Mutating a nanobody against a STAS/SEC14 domain-containing protein

The target is a STAS/SEC14 domain-containing protein from Chondromyces: MFLIKVDRIRALVLCTLWGRIELDEMRRFDTEFGDALTCLQGRNIRINADFRGLKPVAPQIAEILRRRQEHALDCGATKIAEVADSEVLSLQLTRIARESGADRITRRFPTDLAARVWLLDDQA

The starting nanobody and first baseline, numbered sequentially along its chain, is: QVQLQESGGGLVQAGGSLRLSCAASGSTGDGEIMGWYRQAPGKQREFVAISIGGYTLVAGSVKGRFTISRDNAKNTVYLQMNSLEPEDTAVYYCNVDSFIDQYWGQGTQVTVSA

Predicted starting complex, target first:
Amino acid sequence: MFLIKVDRIRALVLCTLWGRIELDEMRRFDTEFGDALTCLQGRNIRINADFRGLKPVAPQIAEILRRRQEHALDCGATKIAEVADSEVLSLQLTRIARESGADRITRRFPTDLAARVWLLDDQA
Amino acid sequence: QVQLQESGGGLVQAGGSLRLSCAASGSTGDGEIMGWYRQAPGKQREFVAISIGGYTLVAGSVKGRFTISRDNAKNTVYLQMNSLEPEDTAVYYCNVDSFIDQYWGQGTQVTVSA
């Protein structure tokens, strides 16, 4: 399951992924997330990705995430805040971020509050 | 469902002070962030300050001059603006961030004359 919201006023992309994501659903996420990044291209894009309750992902799903992290960097993203509650998933997310180069702008948090405060801070 | 009522804007001379207020009514859920943003003509809306629980964060450009505070009993957030300069001229907007939804006030004009 997924949800994407775009905050055009603050240039935020808010996404939530949870459960076991199948490839057909992930292709819909891929299209919507890509459109959100394009909508905000050139702005100080900040991304809030909530992965609490997301099961470990298959390689094809991981490749979509990797590609969209590269796309986010190309569009001018400056911060990616990830919320996660699984050690196995967190290892996958770390590998994906290193492969995309997004690791330099990504931080992971146990709570949505800590993630949002970091994401909004213009000094960090 | 959240309604925001801003007040306290106006005209002030450089070096002066203003205090903005924003009262929130309706259901905001748990642990919402309240804050202030501002927008000058022809510019993007920019972060000024947020408050969540006892934690506060202020934008670098106004640090030391502006202070945010919150009265939880009144569900009201305040922005104390000191040492105002003409560059602070903008419409100031109250924001409530419930993580799922965002709510904005209609804005209050602050004008700082030289």

All structures and binding outcomes here are computed predictions, with no experiment behind them.

Problem. The binder's Leu57, in CDR2, rests against target Asp121. Would mutating Leu57 to Ala disrupt predicted binding?

Solution. Yes, predicted binding is badly disrupted. Alanine only grazes target Asp121 and Gln123, and bonds to target Asp122 and Lys5 disappear, although binder Ile33 and Ile50 gain packing. Leucine's bulk may help seat the nanobody.

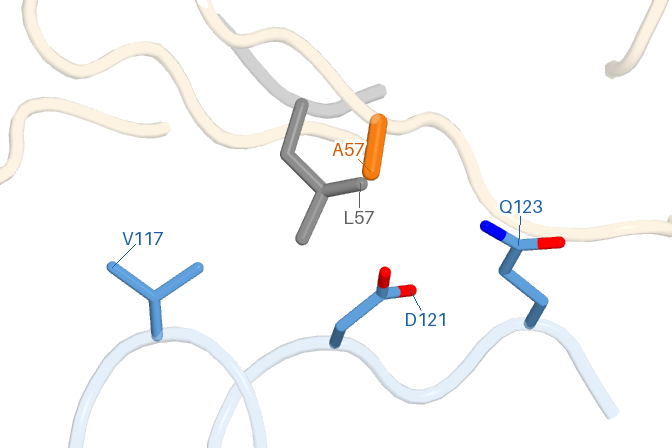
Leu57 to Ala near target Val117, Asp121 and Gln123, with the old side chain gray, the new one orange and target residues blue. The close-ups each come from a single predicted structure, whose polar contacts are dashed; the text counts only contacts that most of the models share.

Problem. Binder Leu57 touches target Asp121, and the backbone of Ile100, in CDR3, hydrogen-bonds to target Lys5. Should Leu57 to Glu with Ile100 to Leu be prioritized?

Solution. No, predicted binding falls steeply, and the mutant finds no reliable pose. Glutamate might repel target Asp121, but the two mutations are not tested separately.

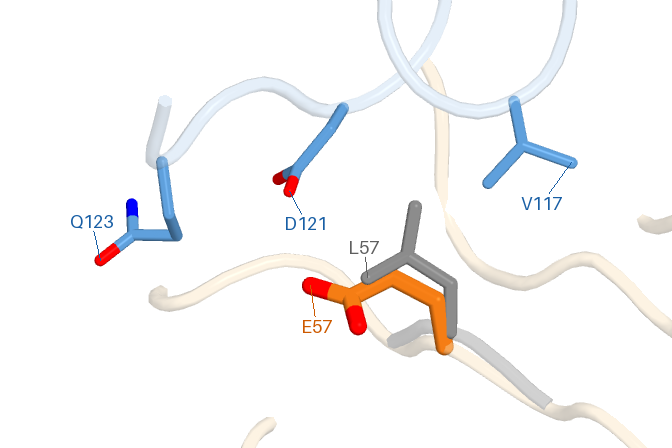
Leu57 to Glu, overlaid on the baseline pose, near target Val117, Asp121 and Gln123.

Problem. Tyr55, in CDR2, lies against target Val117. For Tyr55 to Phe, indicate the direction of any change in predicted binding.

Solution. Downward: predicted binding deteriorates sharply, and the complex cannot be modelled with confidence. Only a hydroxyl is removed, and the contacts do not explain so large an effect.

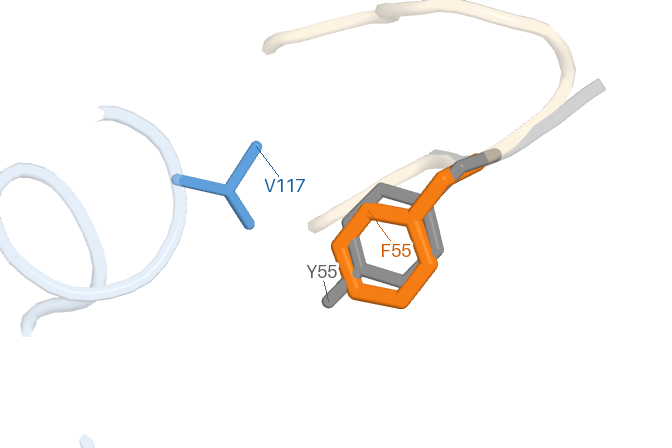
Tyr55 to Phe, overlaid on the baseline pose, beside target Val117.

Problem. Binder Tyr55 touches target Val117, and binder Ile100 bonds through its backbone to target Lys5. Identify the impact of Tyr55 to Val with Ile100 to Ser.

Solution. Predicted binding strength increases, and this mutant becomes the baseline. Val55 makes no lasting target contact, while Ser100 keeps the backbone bond, which needs no particular side chain. Tyrosine is thus dispensable in this pairing, but the contacts do not reveal which mutation helps.

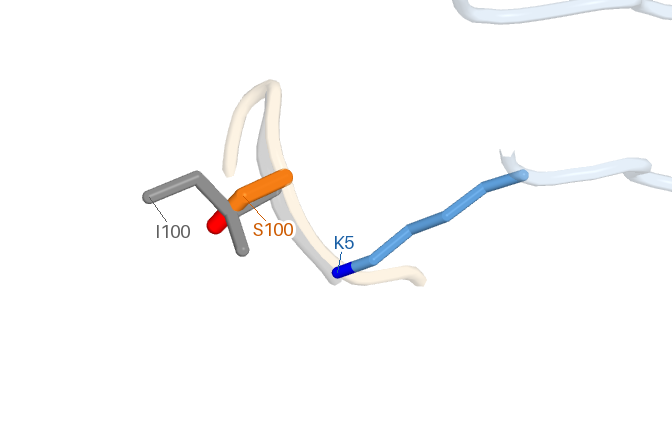
Ile100 to Ser beside target Lys5.

Problem. In CDR3, Phe99 lies against the target's helical Asp112, Leu113 and Arg116, with a backbone hydrogen bond to that arginine. Binder Gln102 hydrogen-bonds to target Arg10. Does Phe99 to Leu with Gln102 to Arg make a better binder than the baseline?

Solution. No, it is predicted to be a much poorer binder, with no dependable pose. Losing the aromatic ring could matter, as could placing a positive charge beside target Arg10.

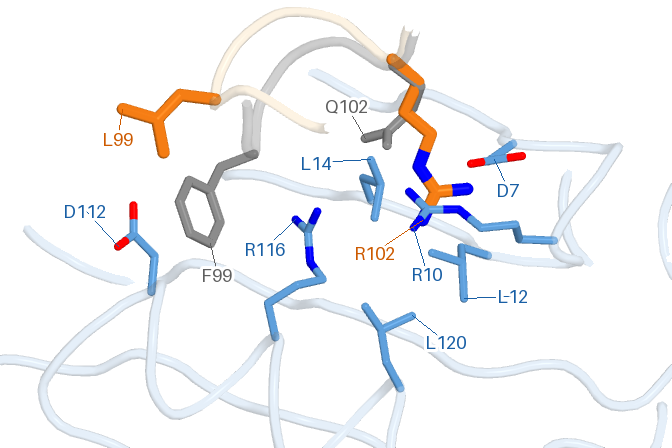
Phe99 to Leu and Gln102 to Arg, overlaid on the baseline pose, with target Arg10, Asp112 and Arg116.

Problem. Ile33, in CDR1, touches target Arg116, while Val58, in CDR2, has no consistent target contact. What is the verdict on Ile33 to Glu with Val58 to Ser?

Solution. Unfavourable, with much weaker predicted binding. Glu33 forms salt bridges with target Arg10 and Arg116, and Ser58 stays unengaged. However, the pose shifts, binder Asp97 loses its bridge to target Arg116, and binder Phe47 and Gly60 release target Asp122. The new acid may compete with the existing one.

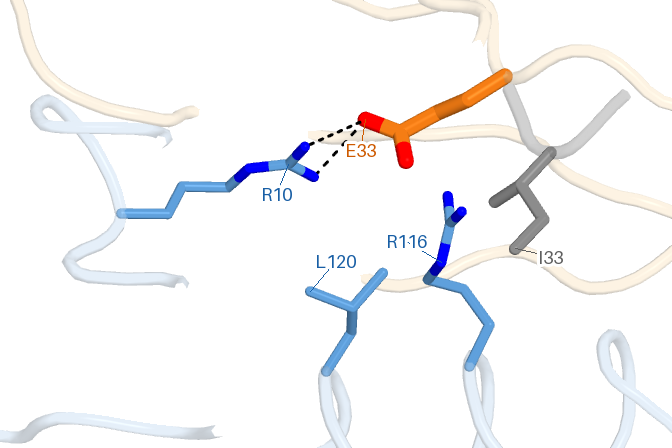
Ile33 to Glu with target Arg10, Arg116 and Leu120.

Problem. Binder Ile33 and Phe99 both meet the target helix carrying Arg116. Would Ile33 to Val with Phe99 to Ile disrupt predicted binding?

Solution. Yes, predicted binding is severely disrupted, and no convincing pose emerges. Both side chains stay hydrophobic but shrink, so they may cover the helix less well.

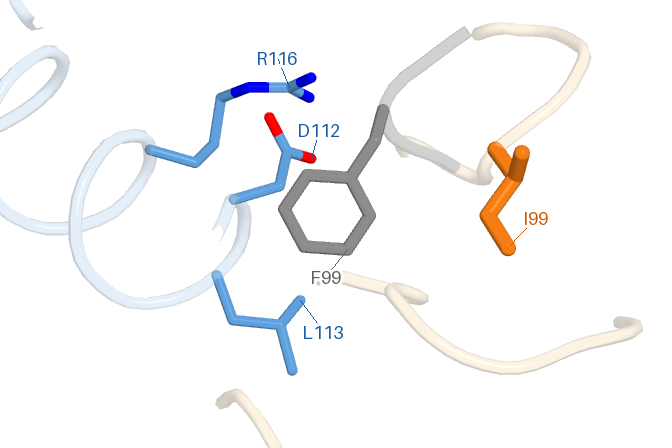
Phe99 to Ile with target Asp112, Leu113 and Arg116.

Problem. Binder Phe99 sits on that same helix, and binder Gln102 bonds to target Arg10. Should Phe99 to Trp with Gln102 to Glu be prioritized?

Solution. No, expected binding falls a long way, and the binder's placement is uncertain. Glutamate could in principle pair with arginine, so the larger ring may be the difficulty, though this mutant does not isolate it.

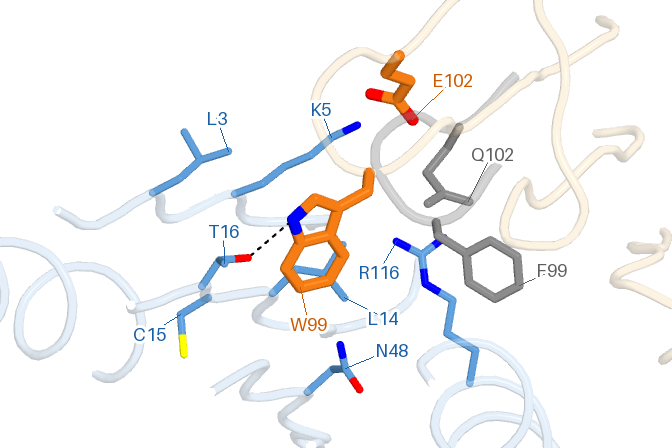
Phe99 to Trp and Gln102 to Glu, with target residues including Lys5, Leu14 and Arg116.

Problem. Ile52, in CDR2, touches target Leu113, and binder Phe99 spans target Asp112, Leu113 and Arg116. For Ile52 to Val with Phe99 to Glu, which way, if any, does predicted binding move?

Solution. Downward: predicted binding deteriorates greatly. Val52 still touches target Leu113. Glu99 gains a salt bridge with target Arg52 but sits near the target's acidic Asp50 and Asp112. Repulsion and lost ring packing probably outweigh the bridge.

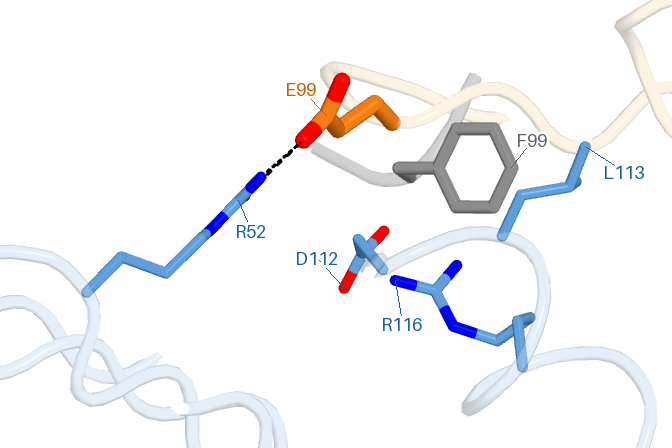
Phe99 to Glu with target Arg52, Asp112, Leu113 and Arg116.

Problem. Binder Phe99 covers target Asp112, Leu113 and Arg116. Identify the impact of Phe99 to Tyr alone.

Solution. Predicted binding strength decreases sharply. Tyrosine keeps the same packing partners and backbone bond, so the contacts offer no explanation. One possibility is that its hydroxyl sheds water without gaining a partner.

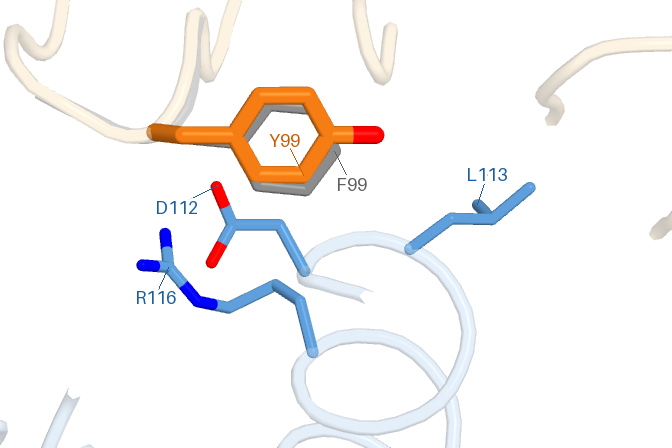
Phe99 to Tyr with target Asp112, Leu113 and Arg116.

Problem. Ala59, in CDR2, only brushes target Asp122. Is the Ala59 to Gly mutant a better binder than the baseline?

Solution. No, they are predicted to be about on par, and alanine stays. Glycine brushes the same residue, suggesting that the methyl group contributes little.

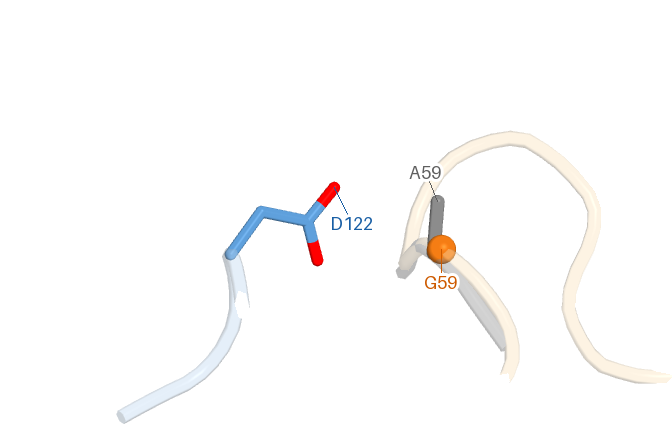
Ala59 to Gly beside target Asp122.

Problem. Binder Ile52 leans on target Leu113. What is the verdict on Ile52 to Val alone?

Solution. Favourable: predicted binding improves, and Val52 joins the baseline. It retains contact with target Leu113, which binder Ile33 now reaches too. A smaller side chain may let the helix settle closer. This also points to Glu99 as the liability in the earlier pairing.

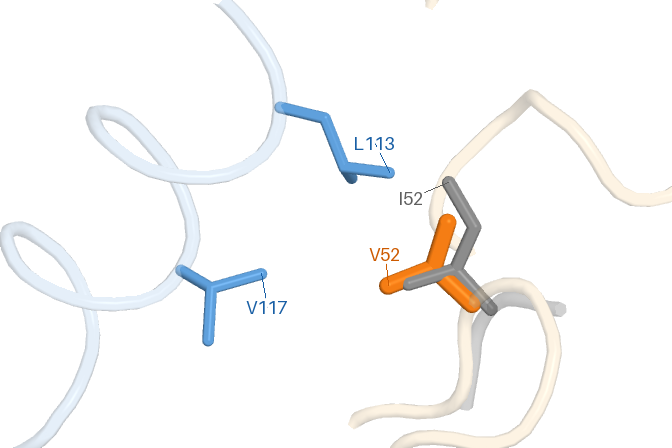
Ile52 to Val with target Leu113 and Val117.

Problem. Ile50, in CDR2, touches target Leu120, while Ser98, in CDR3, has no stable target partner. Would Ile50 to Leu with Ser98 to Gln disrupt predicted binding?

Solution. No, it enhances predicted binding, and both mutations enter the baseline. Leu50 keeps the contact with target Leu120, and Gln98 remains unengaged. Binder Gln102 gains a hydrogen bond to target Asp7, while binder Phe47 leaves target Asp122. A subtle repacking may be responsible, but neither mutation can be credited alone.

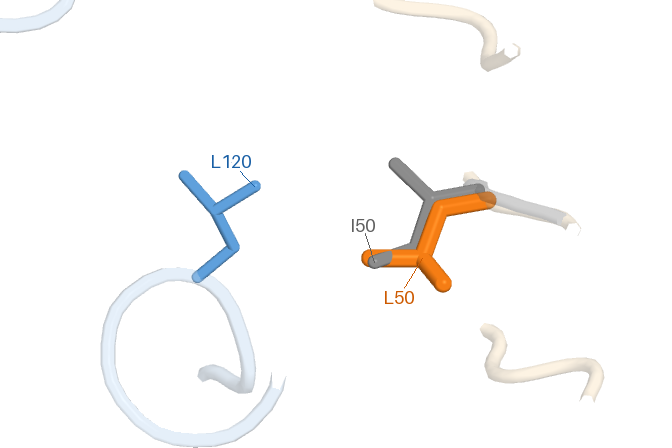
Ile50 to Leu beside target Leu120.

Problem. Binder Ala59 grazes target Asp122, and binder Phe99 covers target Asp112, Leu113 and Arg116. Should Ala59 to Leu with Phe99 to Tyr be prioritized?

Solution. No, predicted binding falls. Leu59 skims target Gln123, and Tyr99 keeps the helix contacts. Binder Ile33 loses target Leu113, and binder Gly60 loses its backbone bond to target Asp122. Tyrosine is unfavourable alone, so it plausibly contributes here.

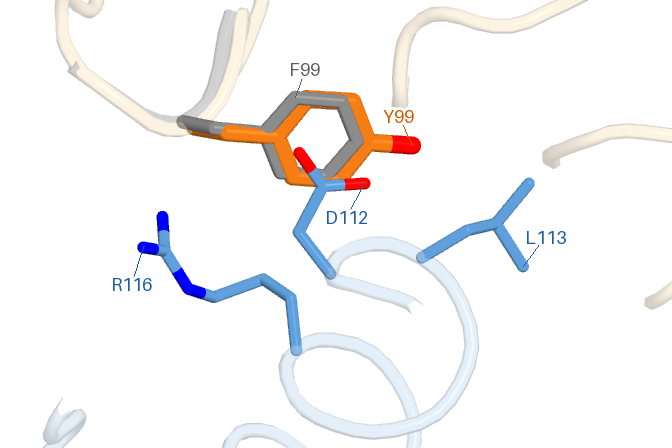
Phe99 to Tyr in the double mutant, with target Asp112, Leu113 and Arg116.

Problem. Binder Ile33 and Phe99 both contact target Leu113 and Arg116. For Ile33 to Gln with Phe99 to Tyr, indicate the direction of any change.

Solution. Downward: computed binding deteriorates severely, leaving no trustworthy pose. Both mutations add polarity where nonpolar side chains meet the helix, which may undermine the packing.

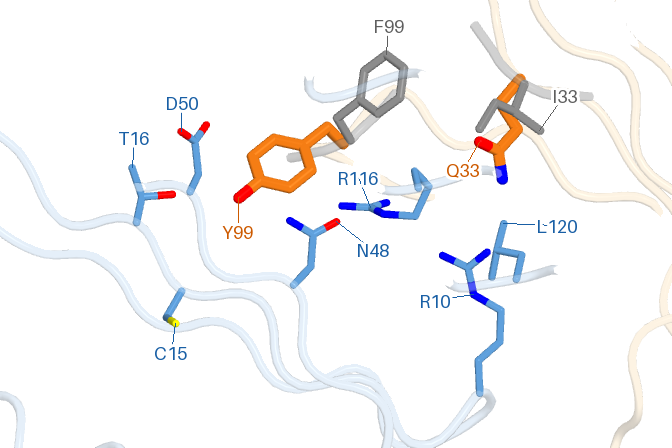
Ile33 to Gln and Phe99 to Tyr, overlaid on the baseline pose, with target residues including Arg10, Arg116 and Leu120.

Problem. Binder Ile33 touches target Leu113 and Arg116, and Asp101, in CDR3, forms a salt bridge with target Lys5. Identify the impact of Ile33 to Tyr with Asp101 to Glu.

Solution. Predicted binding strength decreases greatly. Tyr33 keeps both partners and hydrogen-bonds to target Asp112, but Glu101 hardly meets target Lys5. Binder Leu50, Asp97 and Phe99 each lose packing. The ring may crowd its neighbours, and the longer acid may be poorly placed for the bridge.

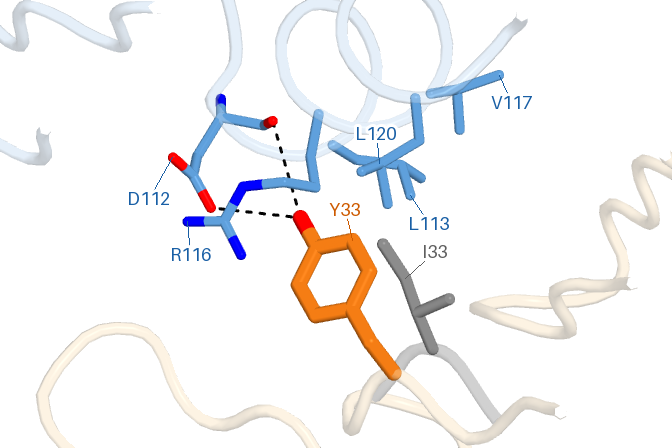
Ile33 to Tyr with target Asp112, Leu113, Arg116 and Leu120.

Problem. Binder Ile33 meets target Leu113 and Arg116, and binder Leu50 meets target Leu120. Does Ile33 to Thr with Leu50 to Phe make a better binder than the baseline?

Solution. No, it is predicted to be far poorer, and cannot be placed confidently on the target. Threonine offers less nonpolar surface and phenylalanine needs more room, so either could spoil the fit.

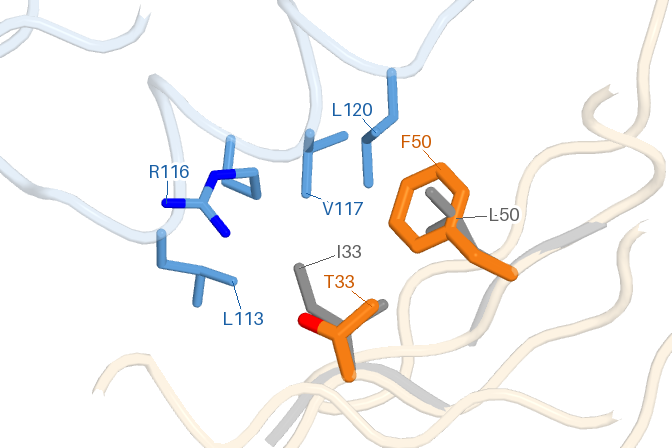
Ile33 to Thr and Leu50 to Phe, overlaid on the baseline pose, with target Leu113, Arg116 and Leu120.

Problem. Binder Leu50 rests on target Leu120, and binder Ala59 lightly touches target Asp122. What is the verdict on Leu50 to Tyr with Ala59 to Asn?

Solution. Unfavourable, with far weaker predicted binding. Tyr50 hydrogen-bonds to the backbone of target Val117, and Asn59 bonds to target Asp122. These bonds apparently fail to repay the loss of the leucine packing and of binder Gly60's backbone bond to that aspartate.

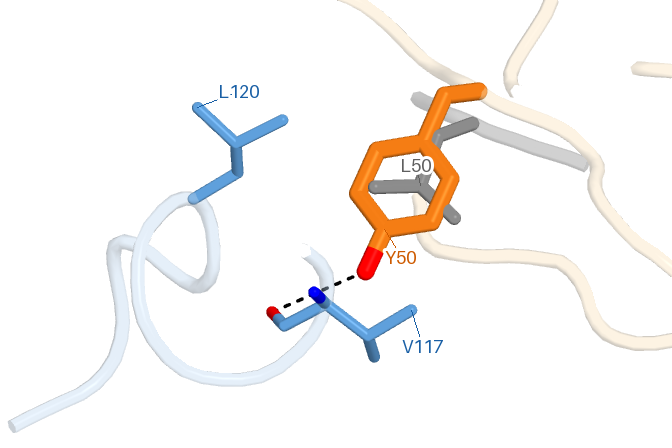
Leu50 to Tyr with target Val117 and Leu120.

Problem. Binder Ser100 bonds through its backbone to target Lys5, and binder Gln102 hydrogen-bonds to target Asp7 and Arg10. Would Ser100 to Trp with Gln102 to Asp disrupt predicted binding?

Solution. No, predicted binding looks about the same, and the baseline stays. Trp100 keeps the backbone bond and spreads over target Leu3 through Lys5 and Leu14 through Thr16. Asp102 forms a salt bridge with target Arg10 but approaches the like charge of target Asp7, so gains and costs may cancel.

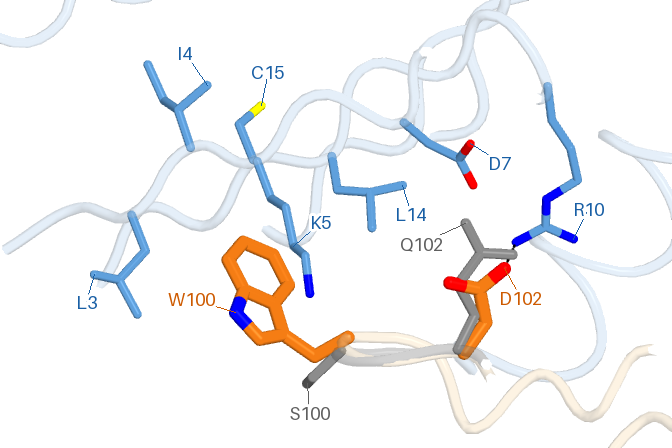
Ser100 to Trp and Gln102 to Asp, with target residues including Lys5, Asp7, Arg10 and Leu14.

The best design overall carries Ile50 to Leu, Ile52 to Val, Tyr55 to Val, Ser98 to Gln and Ile100 to Ser. It is predicted to bind far better than the start, with a confidently modelled interface. Its sequence is: QVQLQESGGGLVQAGGSLRLSCAASGSTGDGEIMGWYRQAPGKQREFVALSVGGVTLVAGSVKGRFTISRDNAKNTVYLQMNSLEPEDTAVYYCNVDQFSDQYWGQGTQVTVSA

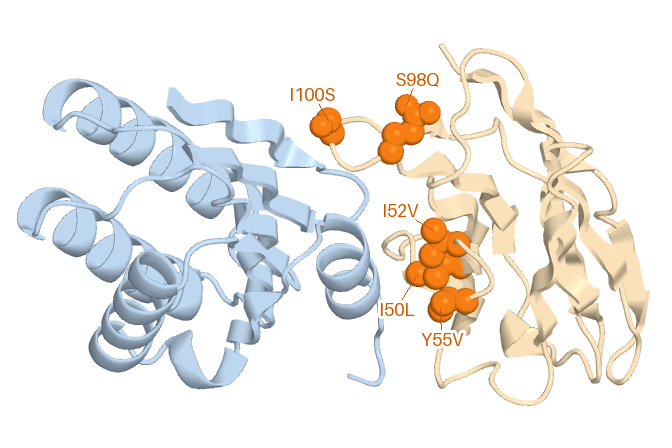
The final complex, with the target pale blue, the binder pale orange and side chains that differ from the start as orange spheres.

Against the target helix bearing Leu113, Arg116 and Leu120, the predictions favour closely sized nonpolar side chains: binder Ile33, Leu50, Val52 and Phe99. Every mutant replacing Ile33 or Phe99 fares worse, although only Phe99 to Tyr is tested alone. Nearby, they favour binder Leu57 against target Asp121 and an intact backbone bond from binder Gly60 to target Asp122.

The polar contacts call for matched partners. Binder Asp97 pairs with target Arg10 and Arg116, binder Asp101 pairs with target Lys5, and the binder's neutral Gln102 serves both target Asp7 and Arg10. Binder position 100 keeps its backbone bond with very different side chains. In the nanobody framework, Tyr37, Arg45 and Trp104 hold the target's Ile9 and Arg10 loop, and binder Gln44 bonds to target Arg43.

The predictions argue against polar or bulkier replacements at binder positions 33 and 99, aromatic rings at 50, and trimming Leu57 to Ala, though much of this evidence comes from paired mutations. They favour small adjustments of fit over new hydrogen bonds or salt bridges that displace existing contacts.